Researcher: The target is a bacteriocin immunity protein from Desulfurococcus: MSNILKMKQEIVRLIDESSEQAYKIAFYSNPDVSRILERLIAEWERNNQKGIPLDYATEEEVEVMYNIAVKISKTPPQALMSTYLSGIMPSSSGEKKKR

The starting design is a nanobody, numbered sequentially rather than by an antibody scheme: QVQLVESGGGMVQPGGSLRLSCAASGFTFSYYQMSWVRRAPGKGPEWVSVITLLTLSASYADSVEGRFTISRDNAKNTLYLQMNSLKPEDTALYYCARAQRPGDPVLAYWGQGTQVTVSS

Predicted complex (target, then binder):
Amino acid sequence: MSNILKMKQEIVRLIDESSEQAYKIAFYSNPDVSRILERLIAEWERNNQKGIPLDYATEEEVEVMYNIAVKISKTPPQALMSTYLSGIMPSSSGEKKKR
Amino acid sequence: QVQLVESGGGMVQPGGSLRLSCAASGFTFSYYQMSWVRRAPGKGPEWVSVITLLTLSASYADSVEGRFTISRDNAKNTLYLQMNSLKPEDTALYYCARAQRPGDPVLAYWGQGTQVTVSS
């Protein structure tokens, strides 16, 4: 109980509450996080959007996400940049993608 | 098909406020990370704000934190940006953007944009 709650709080503090966008990009683009999040969103929707998606995570899923968040938080943001998607935004001279 | 339509832009004086809206259709809105991005004249795009999927909490670029508030209404398929204490440097075309997949930070769809102009 308190250990899982502490892990959820740390995920939020390290990722969602961080002003460093590189951390969010790295965390949310992680394949395991993406897979877990898809399940959490689907479950949250099935429960009429009660609470937040994190409320639906199993202990194992929280541990996986926590370990990833901790590893990211200990990585310099510059080191994370080389692994990020280059296409977050179109350039000022580029064409928009099809809508 | 995915559609995103921004509105609510206009001309305001420094210190003014505007509320932007983005009407979304063609997808299950609640499944996707939604962001605001802007493009100032002669500048590249700048990420402004996001609501994260895990906690539905807001995050902001340093340049707008404390002045802008992002929110979403999943029942209405609408994303909002409340902009207060506007400055001339906030002048830009503002876009609502959707990630390609849940949890994917790559922005794949965006609307036509709504112009915000802050000048005396």

How does it sit?

Modeller: It lies against a largely helical surface. In CDR2, binder Leu53, Leu54 and Leu56 meet hydrophobic side chains, while Thr52 and Thr55 hydrogen-bond to target Asp16. CDR1 reaches target Ile41 and Glu45, CDR3 lies near target Tyr28, and the framework meets target Met89 and Pro90. All structures and binding effects here are computed estimates, untested by experiment. Each design is compared with its parent, the best design so far.

Researcher: Binder Thr52 bonds to target Asp16 and touches Lys24 and Tyr28. Which direction does binding move with Thr52→Val?

Modeller: Nowhere; predicted binding stays about flat, and the parent stands. Valine retains only target Tyr28. It has threonine's branched shape without the hydroxyl, which suggests this hydrogen bond is dispensable.

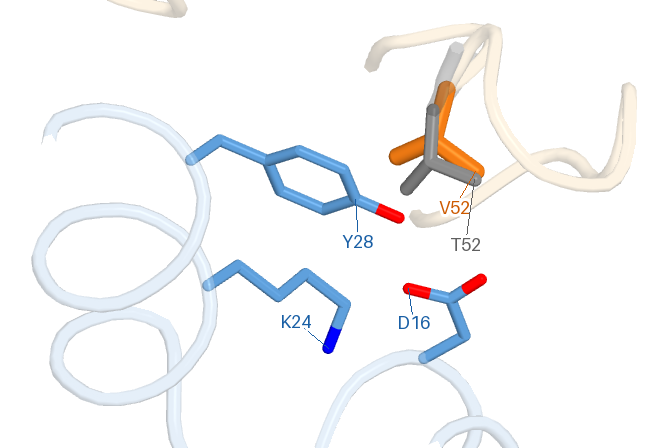
Thr52→Val, with the old side chain gray, the new one orange, and target Asp16, Lys24 and Tyr28 blue. Throughout, dashed lines are the polar contacts of just the one model drawn; the text follows the consensus of the predictions, so the two can differ.

Researcher: Binder Leu54 nestles among target Phe27, Tyr28, Leu37, Leu54 and Met65. In CDR3, Asp104 grazes target Tyr28, and Pro105 meets target Ile25, Tyr28 and Ser29. Can you tell me whether Leu54→Arg, Asp104→Phe and Pro105→Ile improve or worsen binding?

Modeller: They greatly worsen it in the prediction. No reliable placement emerges. A charge in that hydrophobic pocket is a plausible cause, though the edits aren't separated.

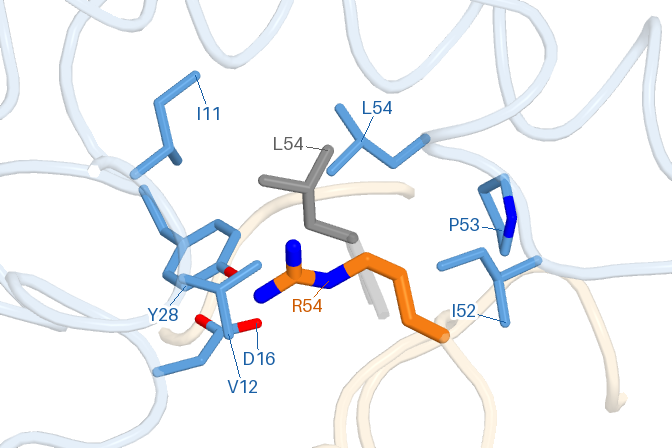
Leu54→Arg, laid onto the parent's pose, near target Asp16, Tyr28 and Leu54.

Researcher: Gln33 in CDR1 has no steady contact. Which direction does affinity move with Gln33→Leu?

Modeller: Sharply upward, as modelled, and this becomes the parent. The leucine rests against target Ile25 and Tyr28, probably burying nonpolar surface that suits glutamine poorly. The pose shifts, bringing binder Trp47 to target Ile25 and binder Val50 to target Lys24, while binder Pro105 loses contact.

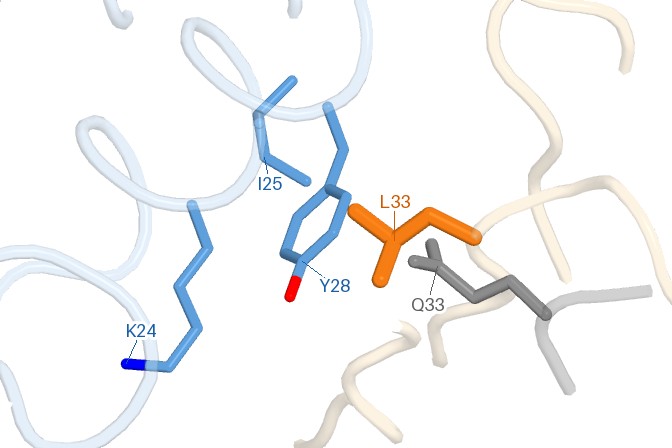
Gln33→Leu beside target Lys24, Ile25 and Tyr28.

Researcher: Binder Leu56 lies against target Trp44 and Pro53. Which way does binding move with Leu56→Ile?

Modeller: It is predicted to stay level, so the parent remains. Isoleucine keeps the same partners, and this patch seems to accept either branching pattern.

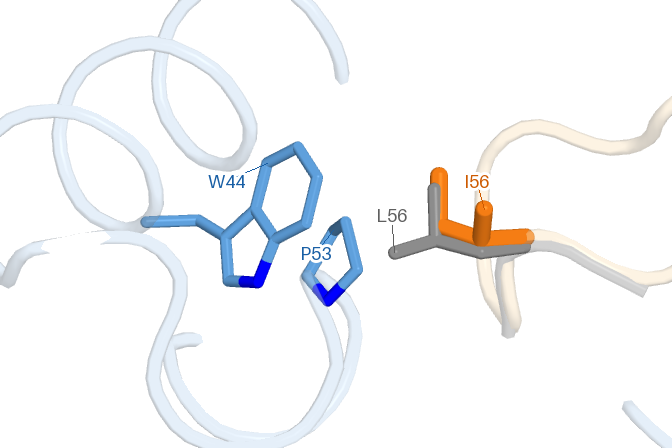
Leu56→Ile beside target Trp44 and Pro53.

Researcher: Binder Tyr31 touches target Glu38 and Ile41, binder Leu54 fills its pocket, and Gly103 in CDR3 has no steady partner. Do Tyr31→Phe, Leu54→Ile and Gly103→Phe improve or worsen binding?

Modeller: They worsen predicted binding badly. Phe31 keeps tyrosine's contacts and Phe103 reaches target Pro31, but Ile54 loses target Met65 and Leu54, including the backbone hydrogen bond to the latter. A poorer pocket fit is my suspicion, although this design can't isolate it.

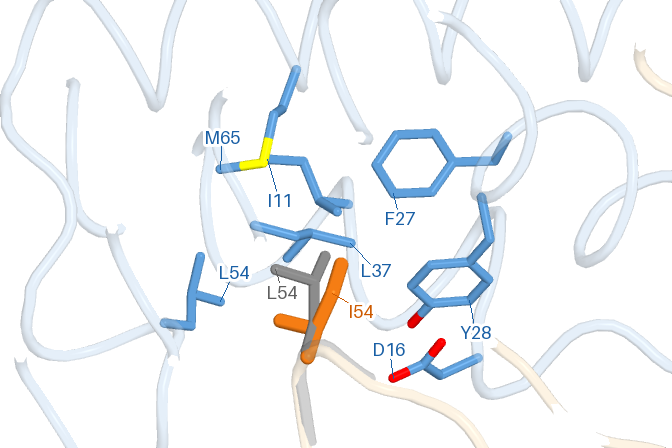
Leu54→Ile among target Phe27, Tyr28, Leu37, Leu54 and Met65.

Researcher: Which direction does affinity move with Gly103→Ala alone, at that unengaged binder position?

Modeller: Nowhere; computed affinity stays put, and the edit is dropped. Alanine finds no lasting contact either, so its methyl presumably adds little.

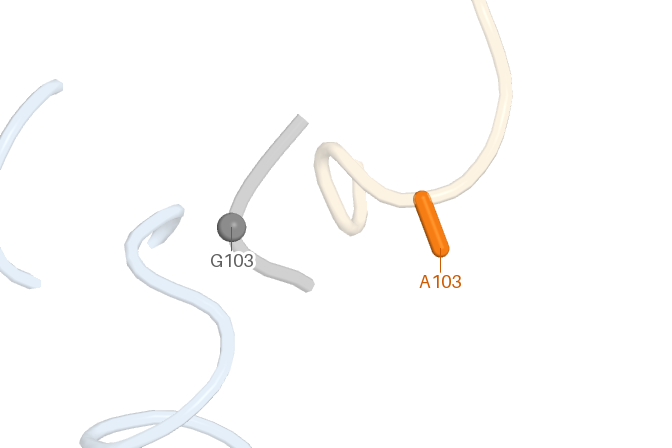
Gly103→Ala, with the parent laid onto the new pose and no target residue close enough to draw.

Researcher: Binder Thr55 bonds to target Asp16 and touches Val12 and Ile52, while binder Gly103 and Pro105 lack steady partners. Where does binding go with Thr55→His, Gly103→Thr and Pro105→Leu?

Modeller: Far downward in the prediction. Thr103 hydrogen-bonds to target Ser34, and Leu105 meets target Lys24, Ile25 and Tyr28. However, His55 loses its backbone bond to target Asp16, the pose shifts, and binder Val50 and Thr52 leave target Lys24. The new contacts may come at the expense of a better arrangement.

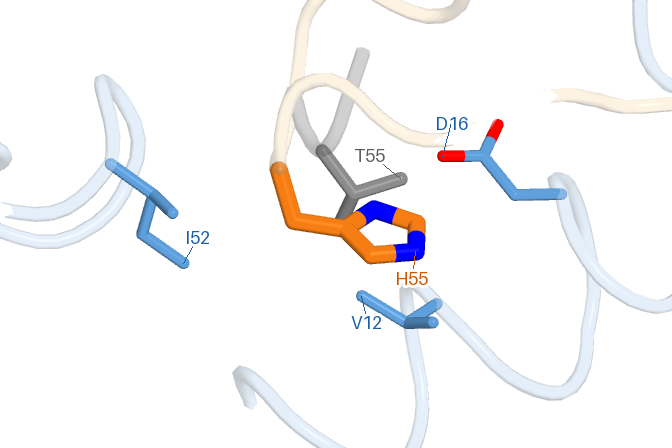
Thr55→His beside target Val12, Asp16 and Ile52.

Researcher: Binder Ser30 hydrogen-bonds to target Glu45, binder Leu54's backbone bonds to target Tyr28 and Leu54, and binder Arg98 has no steady contact. Do Ser30→Asp, Leu54→Pro and Arg98→Leu improve or worsen binding?

Modeller: They are expected to worsen it severely. The pose is uncertain, leaving only chemical guesses: proline lacks a backbone NH to donate, and aspartate could repel target Glu45.

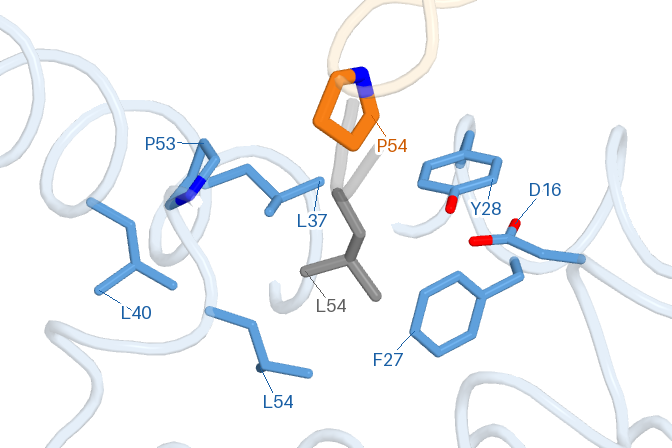
Leu54→Pro near target Phe27, Tyr28, Leu37 and Leu54.

Researcher: Arg101 in CDR3 has no consistent partner. Which direction does affinity move with Arg101→Asn?

Modeller: Predicted affinity hardly moves, and arginine stays. Asparagine only brushes target Ser29, apparently too lightly to matter.

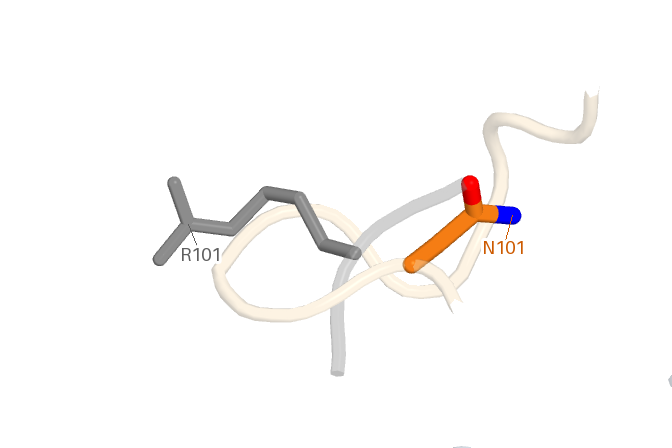
Arg101→Asn, with no target residue close enough to draw.

Researcher: Binder Thr55 sits against target Asp16, binder Asp104 lacks steady contact, and Ala108 in CDR3 touches target Ile88. Which way does binding move with Thr55→Trp, Asp104→Lys and Ala108→Tyr?

Modeller: Steeply downward, as computed, with no dependable pose. Tryptophan may be too bulky for threonine's niche, but either other edit could contribute.

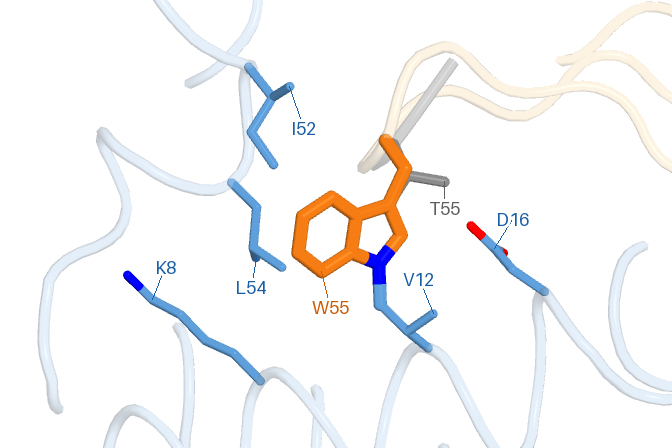
Thr55→Trp near target Val12, Asp16 and Ile52.

Researcher: Binder Leu54 occupies its pocket, Leu56 touches target Trp44 and Pro53, and binder Arg101 is unengaged. Do Leu54→Trp, Leu56→Asn and Arg101→Ser improve or worsen binding?

Modeller: They make modelled binding much worse. In a shifted pose, Trp54 loses target Phe27, Leu54 and Met65 and meets Trp44, Ile52 and Pro53. Binder Asn56 and Ser101 hold nothing steadily. The large ring probably fits poorly, and asparagine gives up a hydrophobic patch.

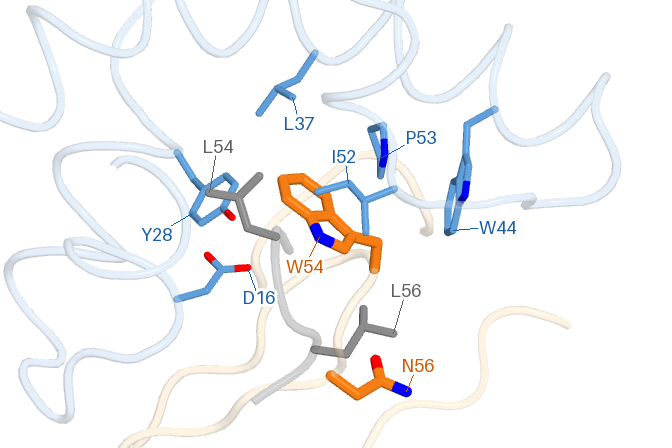
Leu54→Trp and Leu56→Asn near target Tyr28, Trp44 and Pro53, with the parent laid onto the new pose.

Researcher: Binder Leu33 covers target Ile25 and Tyr28, and binder Ser59 bonds to target Gln21 and Lys24. Where does affinity go with Leu33→Trp and Ser59→Phe, plus Leu54→Asp in the pocket?

Modeller: Far downward, by prediction, and the binder can't be placed with confidence. Burying a carboxylate is costly and the rings may crowd the interface, so all three edits are suspects.

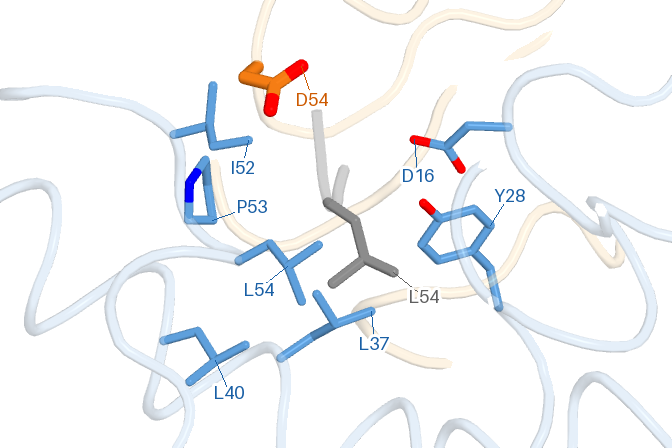
Leu54→Asp, laid onto the parent's pose, near target Tyr28, Leu37 and Leu54.

Researcher: Binder Gly103 and Pro105 lack steady contacts, while Ala108 touches target Ile88. Which direction does binding move with Gly103→Asn, Pro105→Ser and Ala108→Asp?

Modeller: Upward in the prediction, and all three carry forward into the new parent. Their own contacts don't explain it: Asn103 and Ser105 have no steady partners, and Asp108 only skims target Gly87 and Ile88. However, binder Gln100 now meets target Tyr28, and binder Arg101's backbone bonds to target Ser29. Together the edits may resettle CDR3.

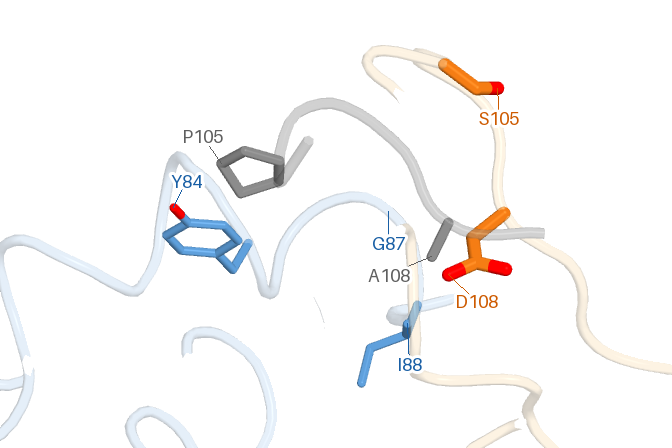
Ala108→Asp and Pro105→Ser, with target Tyr84, Gly87 and Ile88.

Researcher: Binder Val50 touches target Lys24, and binder Pro102 grazes target Ser29, Pro31 and Ser34. Do Val50→Thr and Pro102→Thr, with Leu54→Tyr in the pocket, improve or worsen binding?

Modeller: They greatly worsen expected binding. The pose shifts, Thr50 meets target Ile25, and binder Thr102 remains peripheral. Tyr54 touches target Leu37, Ile41 and Pro53 but loses leucine's backbone bonds and most of its partners, suggesting again that a ring fits poorly.

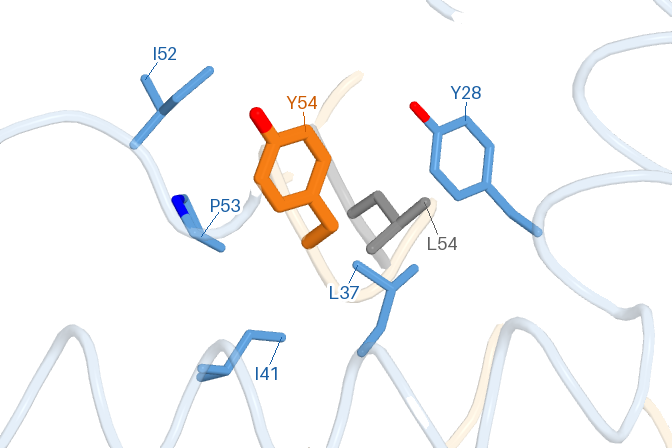
Leu54→Tyr near target Leu37, Ile41 and Pro53, with the parent laid onto the new pose.

Researcher: Binder Leu54 still reaches target Phe27, Tyr28, Leu37, Leu54 and Met65. Which direction does affinity move with Leu54→Ile alone?

Modeller: Sharply downward, as modelled. Isoleucine keeps the backbone hydrogen bonds and touches target Asp16, Tyr28 and Leu37, but no longer packs against Phe27, Leu54 or Met65. The isomers are equal in size, so shape is the likely cause: branching next to the backbone seems to leave the pocket poorly filled.

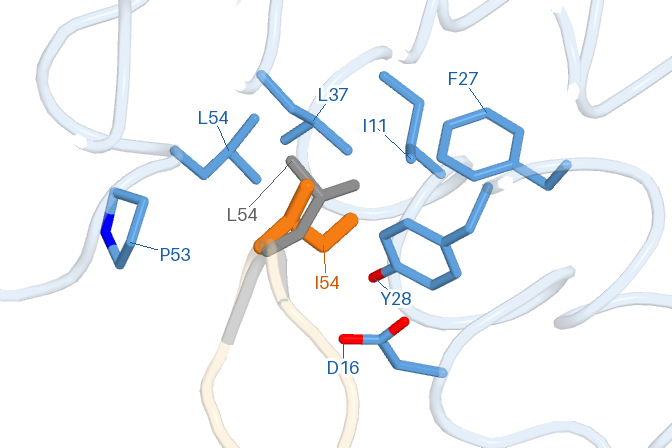
Leu54→Ile among target Asp16, Phe27, Tyr28 and Leu37.

Researcher: Binder Thr52 still bonds to target Asp16 and touches Lys24 and Tyr28. Which way does binding move with Thr52→Ser?

Modeller: Downward, by prediction. Serine keeps the hydrogen bond but loses target Lys24, and binder Thr55 loosens its hold on target Asp16. Since valine is tolerated in the starting design, the branched shape may matter more than the hydroxyl, perhaps by bracing CDR2.

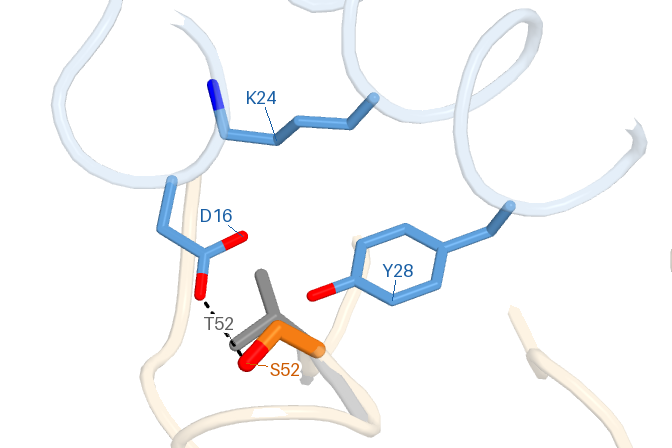
Thr52→Ser beside target Asp16, Lys24 and Tyr28.

Researcher: Gln100 in CDR3 rests on target Tyr28. Does Gln100→Ile improve or worsen binding?

Modeller: It worsens computed binding. Isoleucine leaves target Tyr28 and merely brushes Ser29, which loses its bond to binder Arg101's backbone. Glutamine's longer, flexible side chain probably reaches the ring more easily.

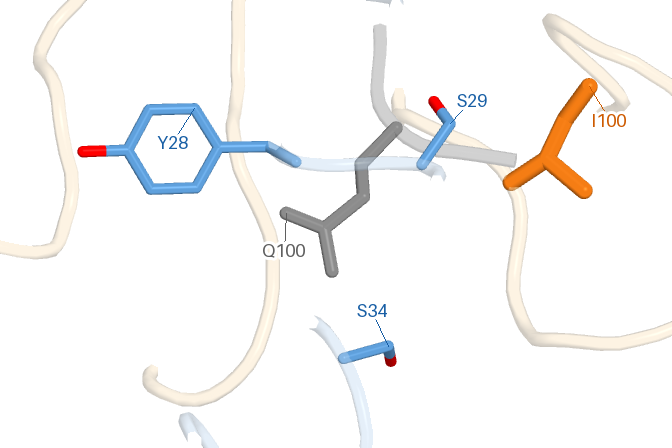
Gln100→Ile near target Tyr28, Ser29 and Ser34.

Researcher: Tyr31 in CDR1 lies across target Glu38 and Ile41. Which direction does affinity move with Tyr31→Asn?

Modeller: Downward in the prediction. Asparagine scarcely reaches either residue, so the ring's broad surface is probably what is missed.

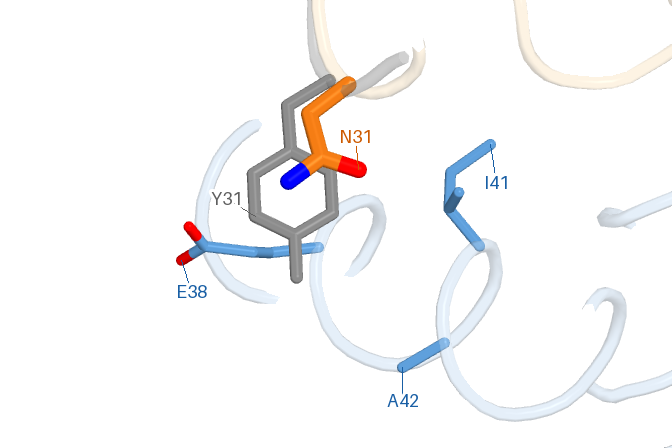
Tyr31→Asn beside target Glu38, Ile41 and Ala42.

Researcher: Which design is best overall?

Modeller: The one carrying Gln33→Leu, Gly103→Asn, Pro105→Ser and Ala108→Asp, predicted to bind far better than the start: QVQLVESGGGMVQPGGSLRLSCAASGFTFSYYLMSWVRRAPGKGPEWVSVITLLTLSASYADSVEGRFTISRDNAKNTLYLQMNSLKPEDTALYYCARAQRPNDSVLDYWGQGTQVTVSS

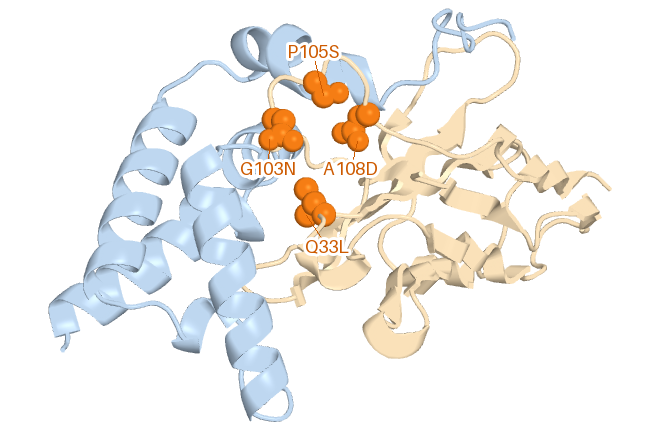
The final complex, with the target pale blue, the binder pale orange, and side chains that differ from the start as orange spheres.

Researcher: What does this target want from a binder?

Modeller: The predictions favor closely fitted hydrophobic contact around target Tyr28. On the binder, that means leucine at 33 and leucine at 54, where even isoleucine is costly. They also favor a small branched residue at 52, a broad side chain like tyrosine at 31, leucine or isoleucine at 56, and glutamine at 100. Binder Thr55 against target Asp16 looks worth keeping, though its replacements appear only alongside other edits. Likewise, the polar residues at 103, 105 and 108 are supported only as a set.

The predictions argue against shrinking binder residues 31 or 52, and every design with a charge, an aromatic ring or proline at 54 fares badly, albeit with other edits present. Extra CDR3 contacts are not expected to make up for a disturbed CDR2.